Q: Which surface does this minibinder cover on its target, a thioredoxin-dependent peroxiredoxin from Bacteroidota?

Target: MATLQAGDHVPDFTLRDQYNNPFSMKDHRGDKIVLYFYPKDESAVCTKEACAFRDSFQEFMDKGILVIGINAGSSASHKAFAEKNRLPFTLLSDPGNKVLKAFGIQPWLFLTGRETFLIDEQGKVEYTYRAFLKGDAHPQKVLAFLQGQ

Starting binder: QNLDDARAIAKKMSKKERRETLKIFMKQLRIGLRELRERAKKRGGKYTRAEKVRKEDIREDMRDAIDVFGQ

Predicted complex (target, then binder):
């Protein structure tokens, strides 16, 4: 299955956030979402990526955009990661990488997939960015796309 | 943008490991370009704005992979 691209609709799913509360994609029609897949909590690259999203968080909030990170780690791991790095956004637990696979992201890549999706109010992908080597570039690429770049 | 962490990881790799990693990255990036071309074919060869941006993003990532793993 090919990775979702601009123009594709995201699959519905329900996962637990870092506080063990349910998050269902279908409940967020009317919301614009930045959903970013990252390989694991606490790696240097993943920490830089999360901190870049934290540092840009107000810009996303000003545009009415929810920021959501996702990987296979537990809710407890996500909570610890968010607290340590003062992450103000949702981190979802995707056990077995089921949602990652539903997005068509290849789990066999170097360390696992790293990809960011901008999802519109109807659940359609507007933009996606994949760059494993520059974790901290992901928020800037999304913001540039939103500004017409 | 900042490749320093990627370069630090690559510095700890053997020359053989860097070559193999580069091969894997380039294969995936070429697949990405092919997918964009195939979608554009369905529209008479026209890329959307998001696809043009993604195409340039992929080309940038190819250059970065060569920079990090090519030496």
């Amino acid at each position: 299955m090919a990775t979702l691209q601009a123009g594709d609709h995201v699959p519905d799913f329900t996962l637990r956030d870092q506080y063990n509360n349910p998050f269902s994609m279908k409940d967020h029609r009317g919301d614009k979402i930045v959903l970013y897949f990252y390989p694991k909590d606490e790696s240097a690259v993943c920490t830089k990526e999360a901190c870049a999203f934290r540092d840009s968080f107000q810009e996303f909030m000003d545009k009415g955009i929810l920021v959501i990170g996702i990987n296979a780690g537990s809710s407890a791991s996500h909570k610890a990661f968010a607290e340590k790095n003062r992450l103000p956004f949702t981190l979802l637990s995707d056990p077995g990488n089921k949602v990652l696979k539903a997005f068509g992201i290849q789990p066999w890549l170097f360390l696992t997939g790293r990809e960011t999706f901008l999802i519109d109010e109807q659940g359609k992908v507007e933009y996606t960015y994949r760059a494993f080597l520059k974790g901290d570039a992901h928020p800037q690429k999304v913001l540039a796309f939103l500004q017409g770049q | 943008q900042n490749l320093d962490d990627a370069r630090a990881i690559a510095k700890k790799m053997s020359k053989k490991e860097r070559r193999e990693t580069l091969k894997i990255f380039m294969k995936q990036l070429r697949i990405g370009l092919r997918e964009l071309r195939e979608r554009a074919k369905k529209r008479g060869g026209k890329y959307t704005r998001a696809e043009k941006v993604r195409k340039e993003d992929i080309r940038e990532d190819m250059r970065d992979a060569i920079d990090v793993f090519g030496q």

A: Its three helices cover a hydrophobic patch that includes the target's Trp108, Phe132 and Leu133, the strand from Tyr127 to Ala131, and charged residues such as Lys48, Lys134 and Lys141. All structures here are computed models, and all outcomes are predictions drawn from them, not measurements. Each design is compared with the reference, the best so far, initially the starting binder.

Q: What happens with histidine in place of the binder's Asn2 and asparagine in place of Asp57?

A: The design ranks lower. In the reference, Asp57 on helix 3 hydrogen-bonds to the target's Tyr127, rests against Tyr129 and forms a salt bridge with Lys141. Asparagine removes that charge, but the binder cannot be placed reliably, so neither substitution can be singled out.

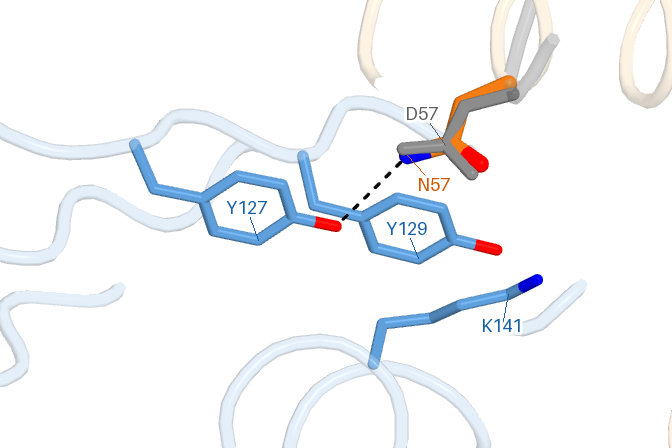
Asparagine in place of Asp57 near the target's Tyr127, Tyr129 and Lys141, with the old side chain gray, the new one orange and target residues blue. Each close-up shows one of several predicted models, with close polar atoms joined by dashes; the text counts only contacts that most of the models share.

Q: How about leucine in place of each of Ala6, Phe25 and Arg49?

A: That ranks worse, and its binding position is uncertain. Ala6 and Phe25 originally meet the target's Leu133, with Phe25 also against Phe132, while Arg49 hydrogen-bonds to the target backbone at Phe145 and Gly148. Added bulk, a lost ring or lost hydrogen bonds could each matter.

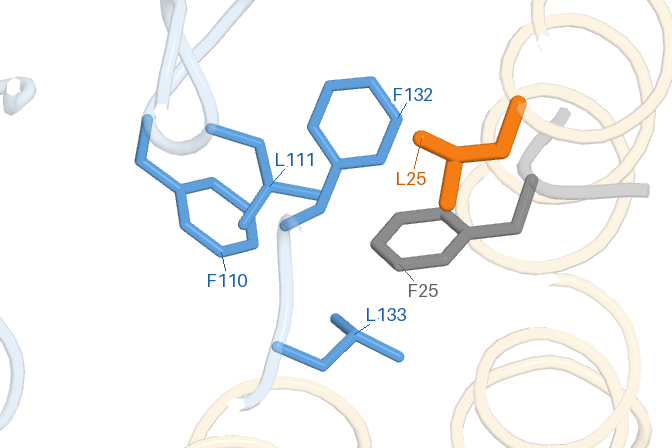
Leucine in place of Phe25, by the target's Phe110, Leu111, Phe132 and Leu133.

Q: And arginine in place of Asn2, glutamine in place of Asp5 and asparagine in place of Arg54?

A: It ranks about the same, so the reference stays. Arg2 gains a salt bridge to the target's Asp136, while positions 5 and 54 lose theirs to the target's Lys48 and Glu115. Gln5 still lies against Lys48 and adds the target's Ala44. Gains and losses may cancel.

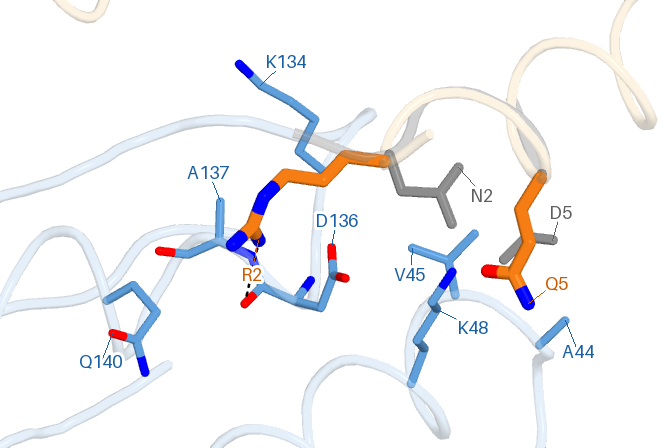
Arginine in place of Asn2 and glutamine in place of Asp5, near the target's Ala44, Lys48 and Asp136.

Q: What about asparagine in place of Gln1 and arginine in place of Lys55?

A: The ranking is essentially unchanged. Gln1 only grazes the target, and neither Asn1 nor either side chain at position 55 holds a lasting contact, which fits a neutral result.

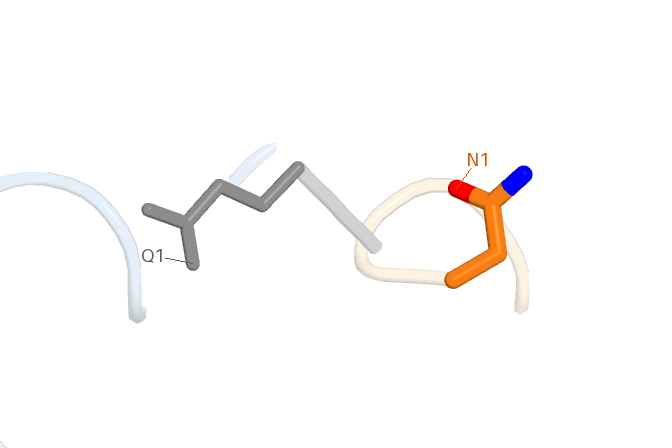
Asparagine in place of Gln1, with the old binder overlaid on the new pose and no target residue close enough to draw.

Q: Suppose we put tyrosine in place of Gln1, methionine in place of Asp57 and glutamate in place of Asp64?

A: This design ranks below the reference. Both aspartates tie helix 3 to target lysines, Asp57 to Lys141 and Asp64 to Lys134. Methionine removes one charge and glutamate moves the other outward, but no trustworthy model shows the consequences.

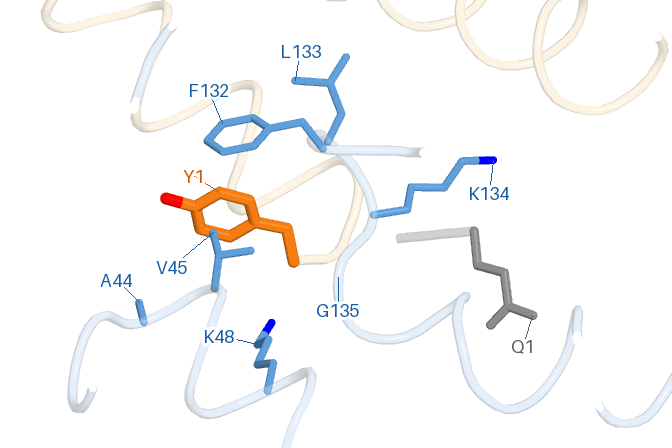
Tyrosine in place of Gln1, overlaid on the earlier pose near the target's Lys48, Leu133 and Lys134.

Q: What comes of lysine in place of Asn2, asparagine in place of Arg39 and aspartate in place of Glu60?

A: It ranks worse, with no dependable placement. In the reference, Arg39 pairs with the target's Asp8, and Glu60 with its Lys134 and Lys141. Asparagine cannot form a salt bridge, and the shorter aspartate may fail to reach.

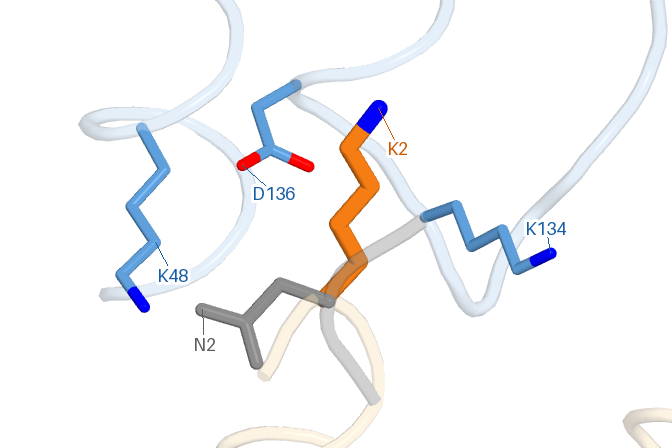
Lysine in place of Asn2, beside the target's Lys48, Lys134 and Asp136.

Q: And aspartate in place of Asn2, phenylalanine in place of Arg49 and threonine in place of Asp61?

A: That ranks roughly level and is not kept. Phe49 still lies against the target's Phe145 and Gly148 without arginine's hydrogen bonds, suggesting those are dispensable. Asp2 meets the target's Lys134, and position 61 trades the target's Ala131 for Phe132.

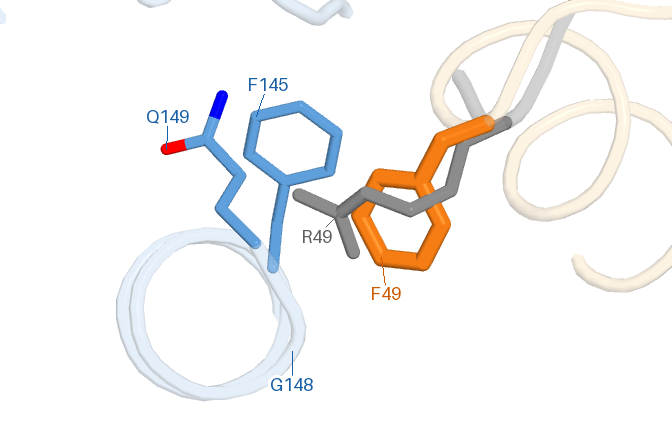
Phenylalanine in place of Arg49, with the target's Phe145, Gly148 and Gln149.

Q: How does the binder fare with tyrosine in place of Gln1, methionine in place of Glu35 and tyrosine in place of Ala50?

A: It ranks lower. Gln1 and Glu35 only skim the target, whereas Ala50 on helix 3 sits against its Phe145. Tyrosine might be too large there, though the new complex is too uncertain to tell.

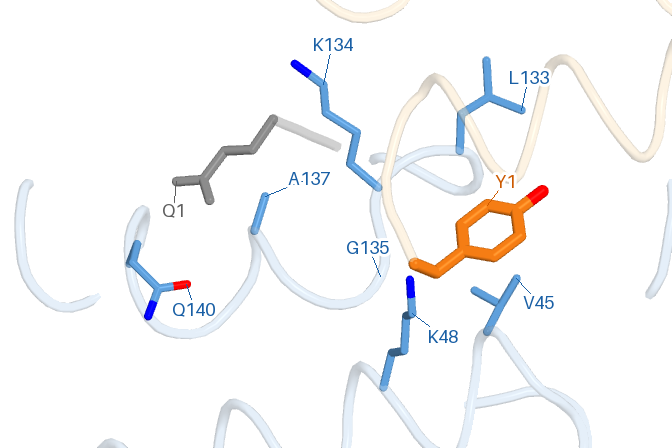
Tyrosine in place of Gln1, superimposed on the earlier pose near the target's Lys48, Lys134 and Ala137.

Q: What about serine in place of Asn2, proline in place of Asp5 and glutamate in place of Ile9?

A: This ranks higher and becomes the reference. Where Asn2 made only glancing contact, Ser2 hydrogen-bonds to the target's Asp136. Pro5 gives up a salt bridge but nestles against the target's Ala44, Val45 and Lys48; its nonpolar ring plausibly suits both that patch and the start of helix 1. Glu9 has no stable partner, and the binder's Arg54 gains a hydrogen bond to the target's Thr128. The credit cannot be divided.

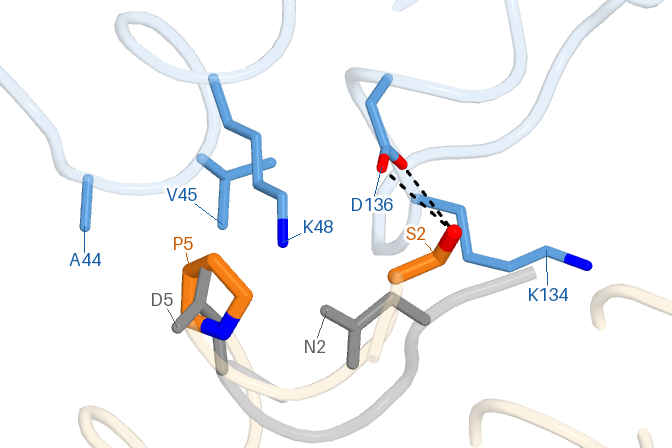
Serine in place of Asn2 and proline in place of Asp5, near the target's Ala44, Val45, Lys48 and Asp136.

Q: From there, what do asparagine in place of Ser2, leucine in place of Ala6 and tryptophan in place of Glu60 do?

A: The design ranks far lower and finds no reliable position. It removes the serine that bonds to the target's Asp136, adds bulk beside its Leu133, and takes away the acid pairing with its Lys134 and Lys141. Any of these could contribute.

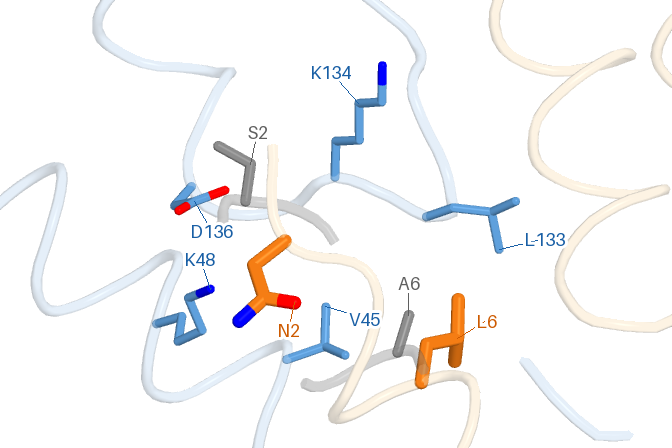
Leucine in place of Ala6 and asparagine in place of Ser2, near the target's Leu133, Lys134 and Asp136.

Q: And phenylalanine in place of both Pro5 and Asp57, with isoleucine in place of Phe25?

A: That ranks far worse. Large rings replace compact Pro5 and polar Asp57, while position 25 loses the ring lying on the target's Leu111, Phe132 and Leu133. Poor fit is plausible, but there is no credible pose to check.

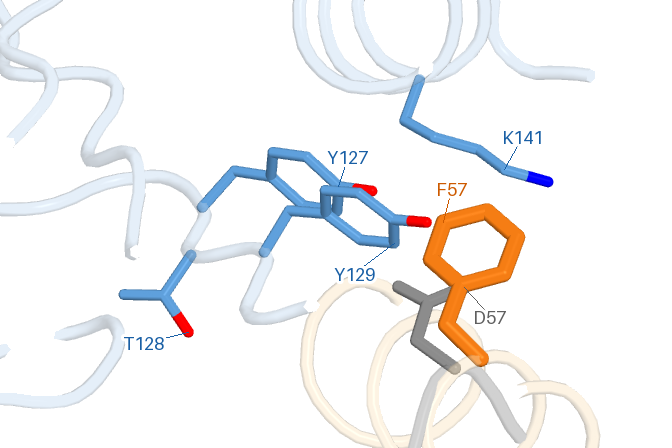
Phenylalanine in place of Asp57, by the target's Tyr127, Tyr129 and Lys141.

Q: What happens with glutamate in place of Ser2, serine in place of Glu35 and histidine in place of Arg54?

A: It ranks lower. Glu2 pairs with the target's Lys134 but puts negative charge near its Asp136, formerly serine's partner. His54 touches the target's Thr128 without arginine's hydrogen bond there or its salt bridge to Glu115. New hydrogen bonds from the binder's Ser35 and Glu9 apparently do not compensate.

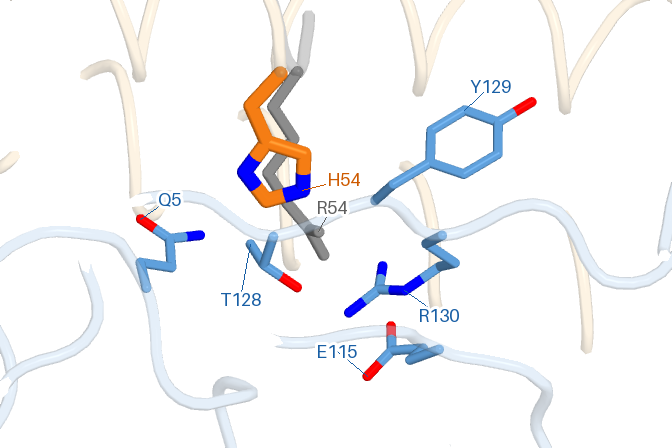
Histidine in place of Arg54, near the target's Glu115, Thr128 and Arg130.

Q: How about methionine in place of Gln28 and aspartate in place of Leu29?

A: The pair ranks far higher, and both carry forward. Leu29 on helix 2 had no persistent contact, whereas Asp29 forms a salt bridge with the target's Arg130. Met28 rests on the target's Trp108 as glutamine did, and the binder's Ile31 joins it. A new charge pair and more hydrophobic cover for that ring may both help, although Arg54 loses its bond to the target's Thr128.

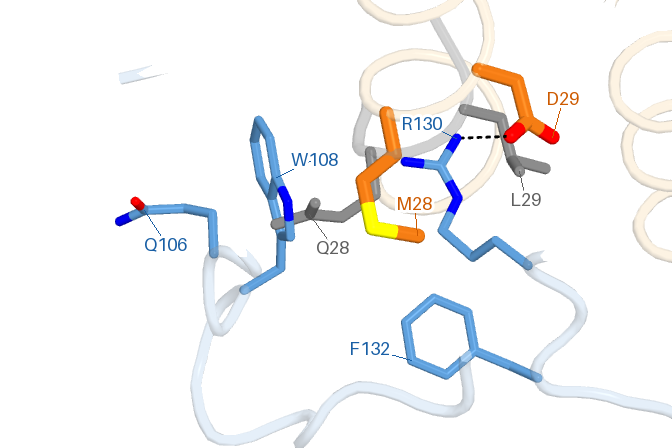
Methionine in place of Gln28 and aspartate in place of Leu29, with the target's Trp108, Arg130 and Phe132.

Q: And asparagine in place of Gln1, glutamate in place of Met28 and glutamine in place of Glu51?

A: Against the new reference, this ranks worse. Glu28 still touches the target's Trp108, but the binder's Lys27 and Ile31 no longer do. Position 1 keeps its backbone hydrogen bond to the target's Lys48 and position 51 stays unengaged, so the charge beside the ring is the likeliest cause.

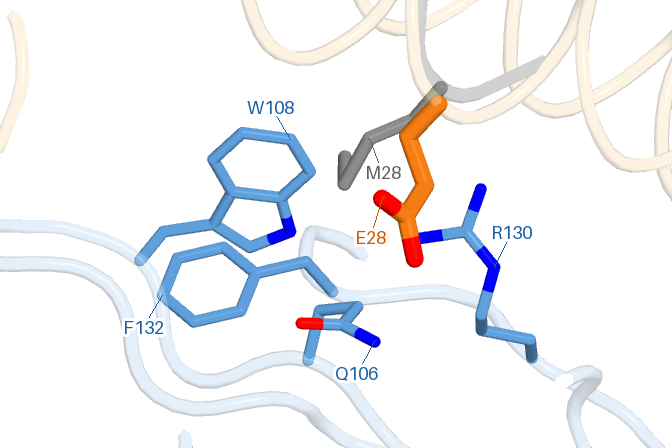
Glutamate in place of Met28, near the target's Trp108, Arg130 and Phe132.

Q: What of tyrosine in place of Leu3, tryptophan in place of Glu60 and alanine in place of Val68?

A: That design ranks far lower. Trp60 finds no steady partner, forfeiting the salt bridges to the target's Lys134 and Lys141. Tyr3 bonds through its backbone to the target's Lys48 but loses leucine's packing against Leu133 and Lys134. Ala68 still reaches the target's Leu133, while the binder's Phe25 slips off it. The damage appears widespread.

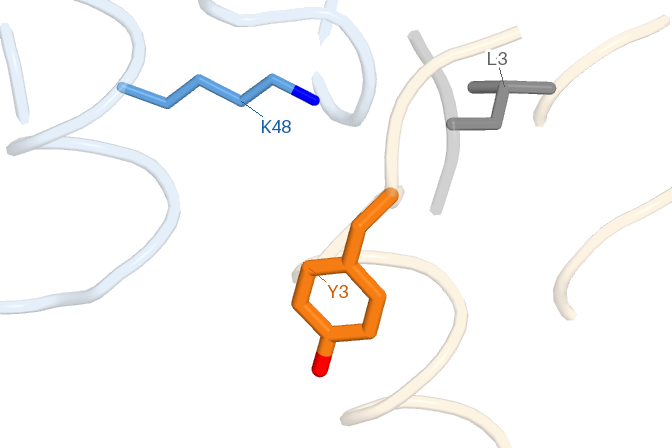
Tyrosine in place of Leu3 near the target's Lys48, with the old binder overlaid on the new pose.

Q: Suppose we put tyrosine in place of Phe25 and asparagine in place of both Asp57 and Ala65?

A: This ranks better and takes over as the reference. Tyr25 preserves the ring's hydrophobic contacts. Asn57 exchanges its links to the target's Tyr127 and Lys141 for a hydrogen bond to the Arg130 backbone, and an amide, unlike aspartate, can donate as well as accept. Asn65 remains marginal. Elsewhere, Glu9 bonds to the target backbone at Ala44 and Val45, while Arg49 leaves the target's Phe145. Asn57 also appeared in a lower-ranking design, so its value may depend on context.

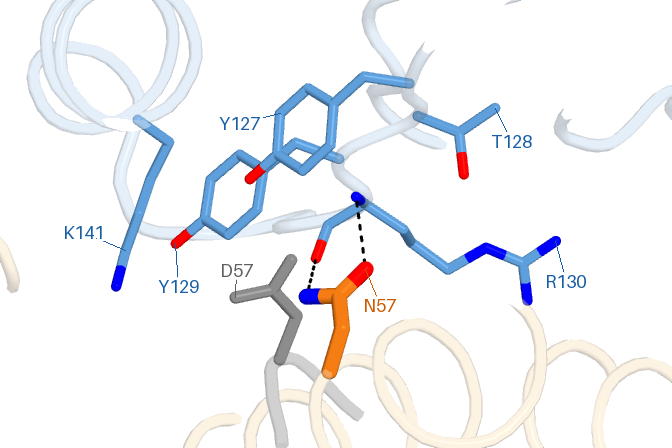
Asparagine in place of Asp57, with the target's Tyr127, Tyr129, Arg130 and Lys141.

Q: What about threonine in place of Ser14, glutamate in place of Asp61 and arginine in place of Ile66?

A: It ranks lower. Glu61 keeps aspartate's contacts with the target's Ala131 and Phe132 and adds a salt bridge to its Arg130. Positions 14 and 66 hold no lasting contact either way, while the binder's Ile24 loses the target's Leu109. The contacts do not clearly explain the drop.

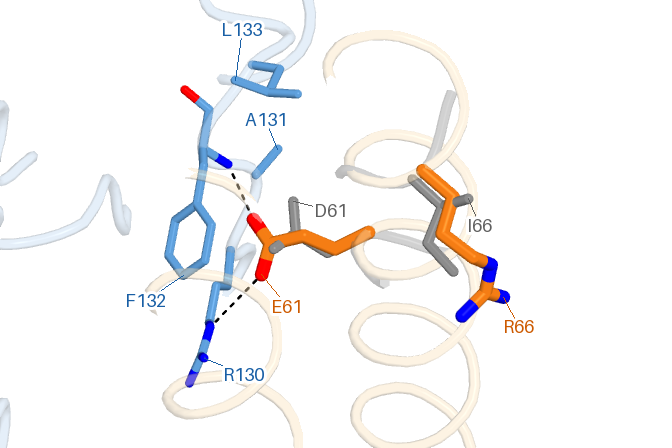
Glutamate in place of Asp61 and arginine in place of Ile66, with the target's Arg130, Ala131 and Phe132.

Q: Which design is best overall?

A: The one carrying Ser2, Pro5, Glu9, Tyr25, Met28, Asp29, Asn57 and Asn65. It ranks far higher than the start, and its interface is predicted with confidence.

Its sequence: QSLDPARAEAKKMSKKERRETLKIYMKMDRIGLRELRERAKKRGGKYTRAEKVRKENIREDMRDNIDVFGQ

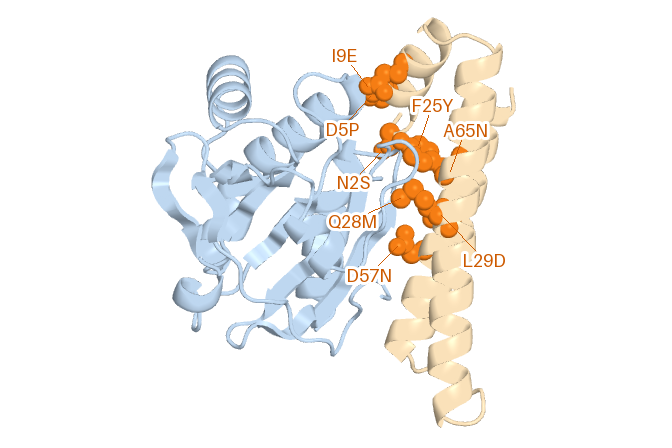
The whole final complex, with the target pale blue, the binder pale orange and side chains that differ from the start as orange spheres.

Q: So what does this target want from a binder?

A: The predictions favor a hydrophobic center with matched charges around it. On helix 2, that means an aromatic ring at position 25 for the target's Leu111, Phe132 and Leu133, nonpolar side chains at 24 and 28 for its Trp108, and an acid at 29 for its Arg130. The binder's Leu3, Ala6, Val68 and Phe69 help enclose the target's Leu133.

Near the binder's N-terminus, they favor a small hydrogen-bonding residue at 2 for the target's Asp136, and proline at 5 against its Ala44 and Val45. On helix 3, they favor arginine at 54 for the target's Glu115, short polar side chains at 57 and 61 for its backbone, and acids at 60 and 64 for its Lys134.

They disfavor designs with tryptophan at 60, leucine at 6, an aliphatic residue at 25 or an acid at 28. Because the substitutions all come in groups, each of these preferences is an inference.